Designing a minibinder against MazF

A phenylalanine on a helix of the target marks a largely hydrophobic site, which extends across neighbouring strands to the end of the chain. The target is the Eubacteriales protein MazF (transcriptional modulator of MazE/toxin), and the binder is a helical miniprotein of 74 residues. All structures and binding outcomes here are computed predictions, not laboratory measurements.

Target sequence: MPNPGEVVVTNFAYSDLSGAKVRPALVVSKPEFTAVTGLVVVAAISGQPVKNVFEYALNNWKEAGLNLPSKVCAGKLFAVNSSLVKKIGELSESDFVEVKKLLANALV

Starting binder sequence: SMERIALRTLRRAGGDPHAAIFLAVVFLLGVPDTPEELKELFRQFKRKVPSVTDEEFDALNALIDDDAEEEANE

Backbone model:
Amino acid sequence: MPNPGEVVVTNFAYSDLSGAKVRPALVVSKPEFTAVTGLVVVAAISGQPVKNVFEYALNNWKEAGLNLPSKVCAGKLFAVNSSLVKKIGELSESDFVEVKKLLANALV
Amino acid sequence: SMERIALRTLRRAGGDPHAAIFLAVVFLLGVPDTPEELKELFRQFKRKVPSVTDEEFDALNALIDDDAEEEANE
Repeated sequence: MPNPGEVVVTNFAYSDLSGAKVRPALVVSKPEFTAVTGLVVVAAISGQPVKNVFEYALNNWKEAGLNLPSKVCAGKLFAVNSSLVKKIGELSESDFVEVKKLLANALV
Repeated sequence: SMERIALRTLRRAGGDPHAAIFLAVVFLLGVPDTPEELKELFRQFKRKVPSVTDEEFDALNALIDDDAEEEANE
């Protein structure tokens, strides 16, 4: 069961494009949620520069299993089938605390 | 409890991706103390996610109210 704060790879854009790519994402859903729905909710991870206040540049991206400096896009949330995600790492506690602050702001 | 209400609502939403995303984030951050607060958070979510239809909005709010009523009867 995926846990909040875990970094996964998943193909959440595959049906829209031929040759769609597997992309990193951050798990934000709890296992109890996945047990009820079969879904994992994720926030997009990108190597592009931070563009707005709903994005956070990870301090500890390498330790999280990412190959390049990356941001979490708290405004880009997707529900994907839990069978389609594969864990590659997890955020440091300090990075995940900052992401949770962004998620709170994104809801308000 | 509001956590029980939220989980019951999630089960009844039938896999609606907007409901799933909203409730997952609420569960992560802390479920509010009242059904009214939960519905207000969903209103804020809808304002920021324009693909949420009026039908989806009304449906989830109705489920929250129905599940809150069932919880009060237990």

Each mutant is made from the best design so far and compared with it, and its mutations carry forward only if it comes out ahead.

Problem: What does Val25→Phe do in the binder's second helix?

Solution: The predicted effect is strongly negative. Valine rests against target Leu107, whereas the mutant has no reliable placement on the target. The ring probably needs more room than is available.

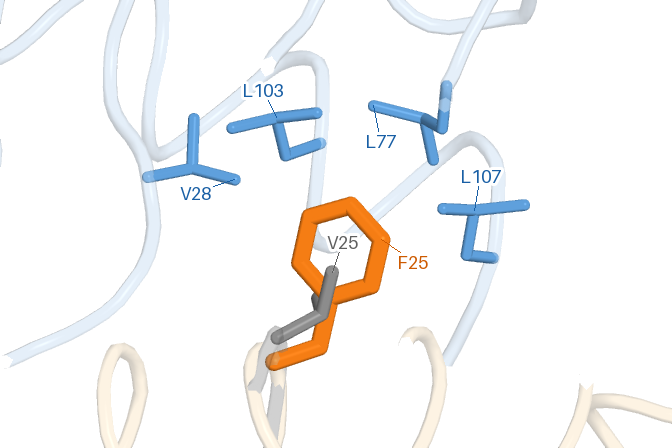
Val25→Phe, with the old side chain gray, the new one orange, and target Val28, Leu77, Leu103 and Leu107 blue. Throughout, dashed lines are the polar contacts of just the one model drawn; the text follows the consensus of the predictions, so the two can differ.

Problem: How does Leu28→Trp fare, one turn along?

Solution: It comes out far behind in the prediction. Leucine nestles among target Pro4, Val28, Phe96 and Lys100. Tryptophan yields no convincing complex, suggesting that it overfills this pocket.

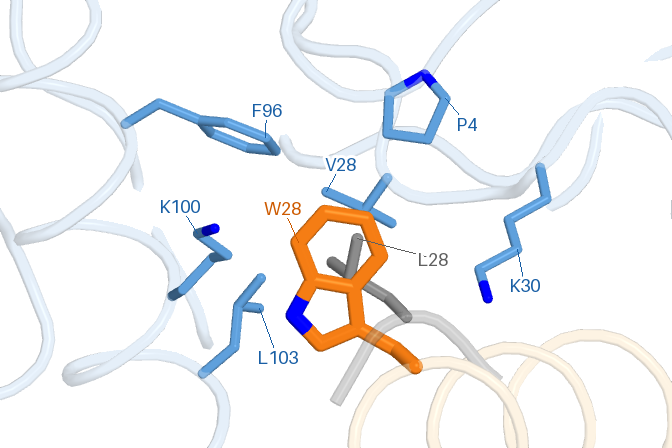
Leu28→Trp beside target Pro4, Val28, Phe96 and Lys100.

Problem: What if the second helix takes Ile21→Tyr, Val26→Met and Leu29→Asn together?

Solution: The set is predicted to destabilize the complex greatly, leaving its arrangement uncertain. Binder Ile21 originally contacts target Val41, Leu77 and Phe78, binder Leu29 meets target Lys100, Leu103 and Ala104, and binder Val26 has no steady partner. Added bulk or polarity may spoil the hydrophobic fit, but no single mutation can be blamed.

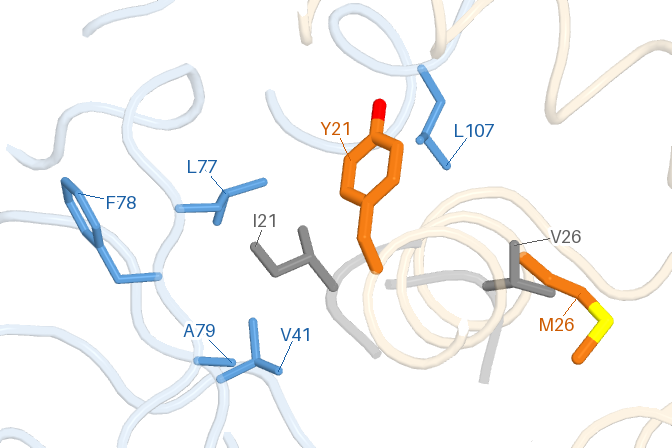
Ile21→Tyr and Val26→Met with target Val41, Leu77, Phe78 and Leu107.

Problem: What follows from Arg11→Phe in the first helix?

Solution: The prediction is essentially unchanged, so arginine stays. Either side chain lies against target Val36, while binder Leu10 loses its contact with that valine in the mutant.

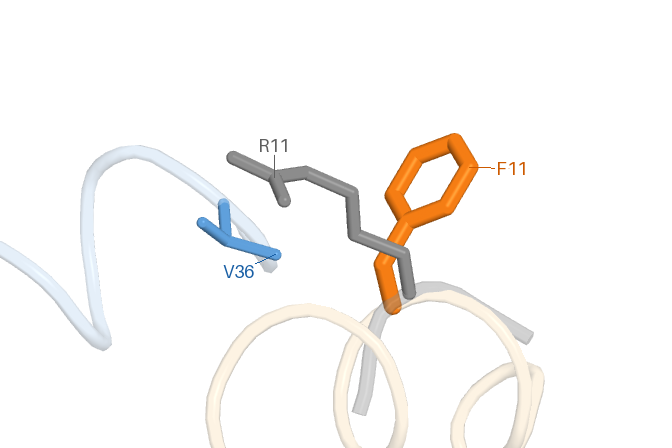
Arg11→Phe next to target Val36.

Problem: How does Leu28→Arg compare?

Solution: Its predicted effect is large and negative. Leucine's fit among target Pro4, Val28, Phe96 and Lys100 gives way to an unsettled complex. Like tryptophan, arginine is probably too large here, and it also brings charge into a mostly nonpolar pocket.

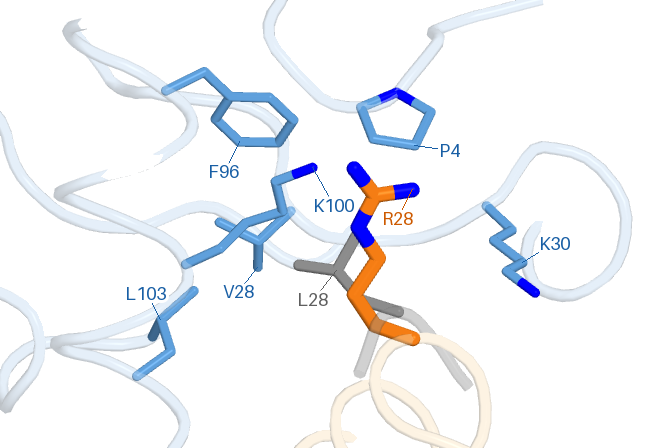
Leu28→Arg with target Pro4, Val28, Phe96 and Lys100.

Problem: What about Ala20→Ile and Ile21→Trp in the second helix, plus Phe45→Asn in the third?

Solution: This mutant falls far behind in the prediction and cannot be placed with confidence. Beforehand, the alanine touches target Phe33, the isoleucine covers the target's strands, and the phenylalanine meets target Leu107. Crowding at the first two positions and lost hydrophobic surface at the third could each contribute.

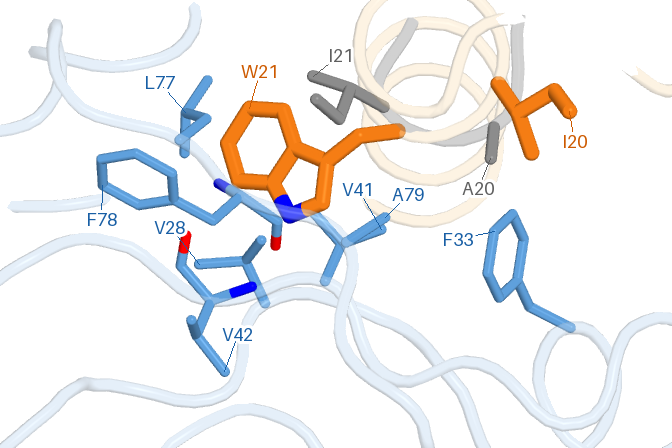
Ala20→Ile and Ile21→Trp near target Phe33, Val41, Leu77 and Phe78.

Problem: What does Ile21→Phe do alone?

Solution: It is predicted to destabilize the complex severely. Isoleucine's packing against target Val41, Leu77 and Phe78 has no dependable counterpart in the mutant. Since phenylalanine is also hydrophobic, size or shape is the likely obstacle.

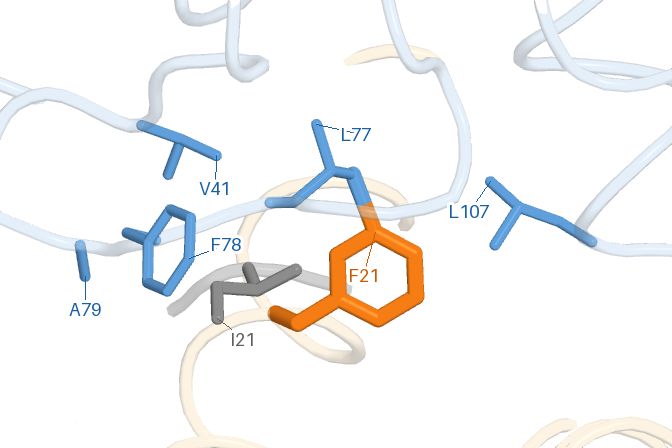
Ile21→Phe beside target Val41, Leu77 and Phe78.

Problem: Where does Phe27→Leu, in the second helix, rank?

Solution: It comes out ahead in the prediction and is kept. Phenylalanine makes a backbone hydrogen bond to target Lys30, which leucine only grazes in this model. These contacts do not explain the gain.

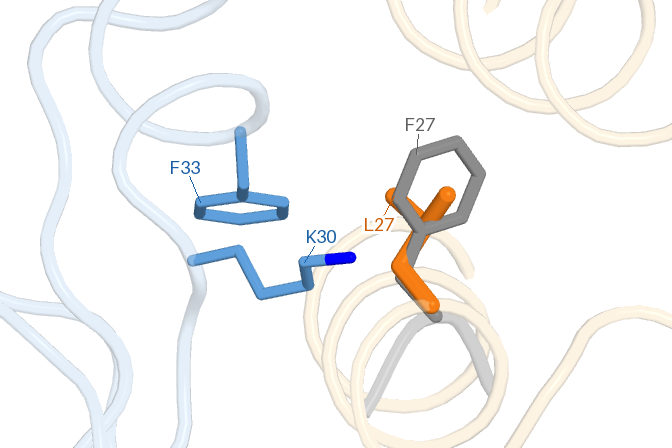
Phe27→Leu with target Lys30 and Phe33.

Problem: What happens with Phe22→Ile in the same helix?

Solution: A strongly negative effect is predicted. Phenylalanine leans on target Leu107, and with isoleucine the binder finds no clear seat. The shorter, branched side chain may fail to fill the ring's space.

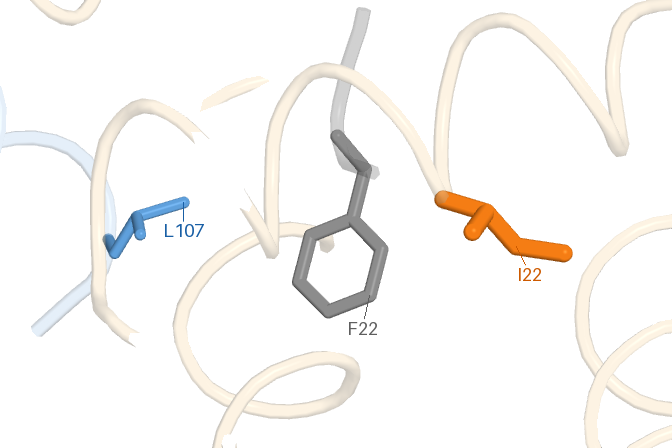
Phe22→Ile next to target Leu107.

Problem: How does the first helix take Leu10→Arg?

Solution: The prediction puts it far behind. Leucine lies across target Phe33, Val36 and Thr37, while the mutant's position is unresolved. A long, charged side chain probably fits poorly against this largely nonpolar patch.

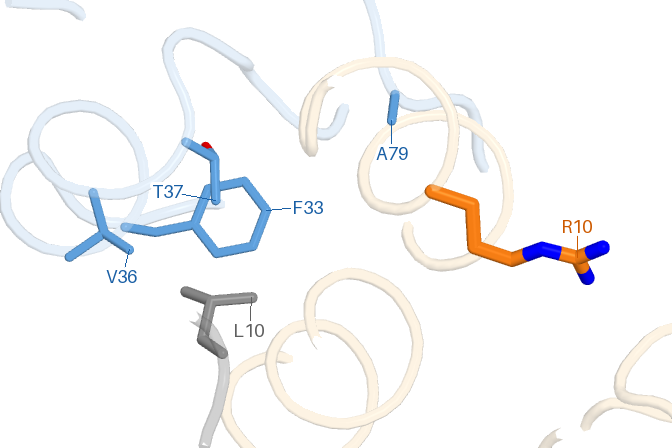
Leu10→Arg near target Phe33, Val36 and Thr37.

Problem: What comes of Gln44→Tyr in the third helix?

Solution: It is predicted to destabilize the complex greatly. Glutamine just brushes target Leu107 and Val108, yet tyrosine leaves no trustworthy arrangement. Such light contacts explain little, though a rigid ring might crowd the target's chain end.

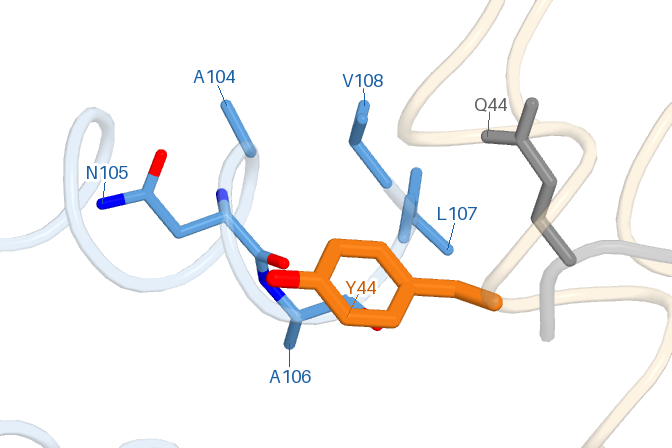
Gln44→Tyr beside target Leu107 and Val108.

Problem: How does the first helix take Leu10→Ala?

Solution: The predicted effect is large and positive, making this the best design so far. Alanine retains the contact with target Phe33 and gives up those with Val36 and Thr37. Binder Leu7 now reaches Phe33, while binder Ala20 loses it. The smaller side chain may let the first helix settle more comfortably.

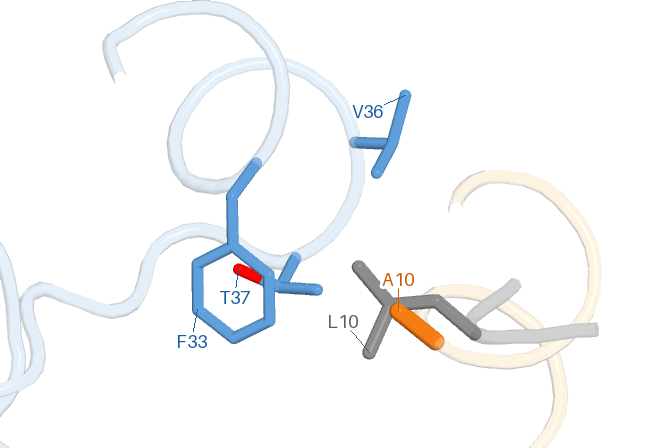
Leu10→Ala near target Phe33, Val36 and Thr37.

Problem: What do Gly14→Lys, Gln44→Arg and Asp66→Lys do together?

Solution: They are predicted to stabilize the complex, and all carry forward. In a binder loop, Lys14 reaches target Thr37, where glycine has no steady contact. Binder Arg44 skims target Val108 as glutamine does, position 66 in the fourth helix remains without a steady partner, and binder Leu7 loses target Phe33. The new loop contact may help, but its share is not isolated.

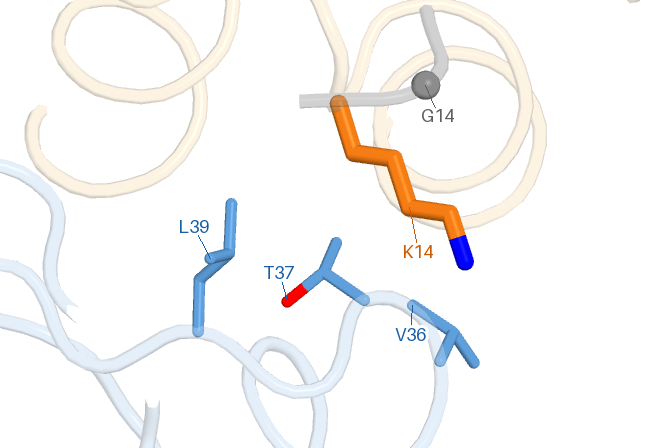
Gly14→Lys with target Val36, Thr37 and Leu39.

Problem: And Glu3→Arg, Lys14→Arg and Asp67→Val?

Solution: The mutant comes out about level in the prediction and is not kept. In the binder's first helix, Arg3 gains a salt bridge to target Glu32. Binder Arg14 preserves the contact with target Thr37, and neither residue at binder position 67 engages the target steadily. An added salt bridge need not improve a design.

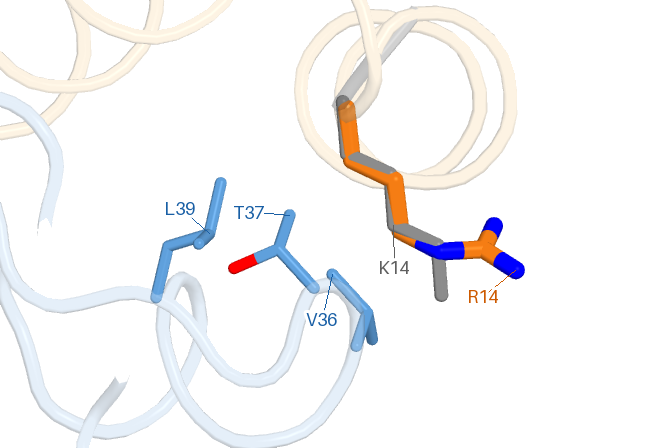
Lys14→Arg with target Val36, Thr37 and Leu39.

Problem: How do Ile21→Leu, Arg44→Met and Lys48→Ile fare?

Solution: Their predicted effect is strongly negative, with no well-defined complex. Lys48, in the binder's third helix, hydrogen-bonds to the backbone of target Asn105 and Val108 and rests on Leu107. An isoleucine side chain cannot make those bonds. Reshaping position 21 against the target's strands, or altering the faint contact of position 44 with target Val108, may also matter.

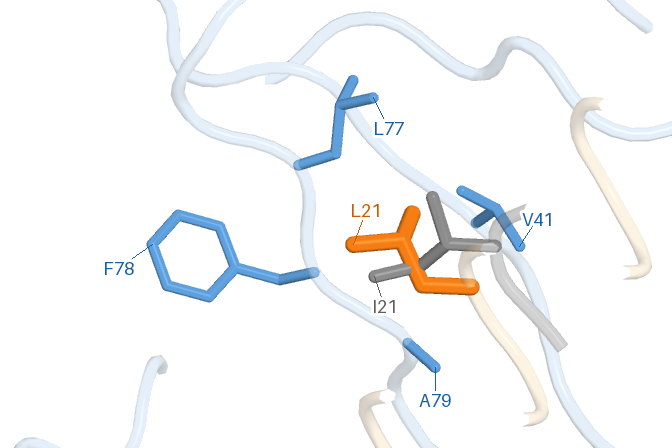
Ile21→Leu beside target Val41, Leu77 and Phe78.

Problem: What results from Leu23→Ala, Leu29→His and Lys48→Arg?

Solution: The mutant lands far behind in the prediction, its placement in doubt. Binder Leu23 only grazes target Phe33, but histidine brings polarity where leucine meets target Lys100, Leu103 and Ala104. Arginine keeps lysine's charge yet may not reproduce its hydrogen bonds to the target backbone. These effects cannot be separated.

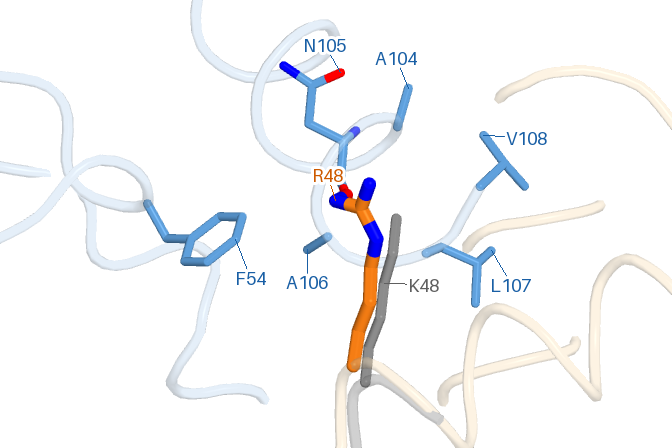
Lys48→Arg near target Asn105, Leu107 and Val108.

The best design overall carries Leu10→Ala, Gly14→Lys, Phe27→Leu, Gln44→Arg and Asp66→Lys. It comes out far ahead of the start in the prediction, with a confidently modelled interface. In this model, binder Leu27 makes the backbone hydrogen bond to target Lys30 and touches Phe33, while binder Leu7 lies against target Glu32 and Val36.

Final binder sequence: SMERIALRTARRAKGDPHAAIFLAVVLLLGVPDTPEELKELFRRFKRKVPSVTDEEFDALNALIDKDAEEEANE

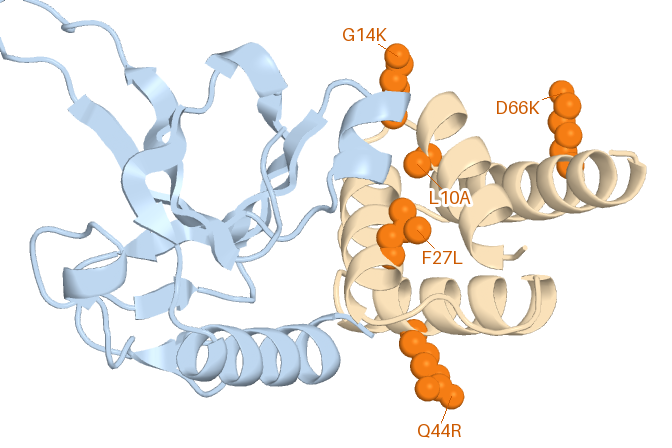
The final complex, with the target pale blue, the binder pale orange and side chains that differ from the start as orange spheres.

The predictions favor a binder whose second helix carries the interface with closely fitted hydrophobic side chains: Ile21 on the target's strands, Ala24 against target Ser29, Phe33 and Val41, Leu28 in the pocket by target Phe96, and Leu29 on the target's last helix. Near the target's chain end, they favor retaining binder Phe22, Val25 and Phe45, with Lys48 bonding to the backbone, although positions 29, 45 and 48 are varied only in combinations and Ala24 never is. Around target Phe33, they prefer smaller binder residues, alanine at 10 and leucine at 27, with possible help from Lys14 on target Thr37. They disfavor aromatic rings at binder positions 21, 25, 28 and 44, arginine at 10 or 28, and isoleucine at 22.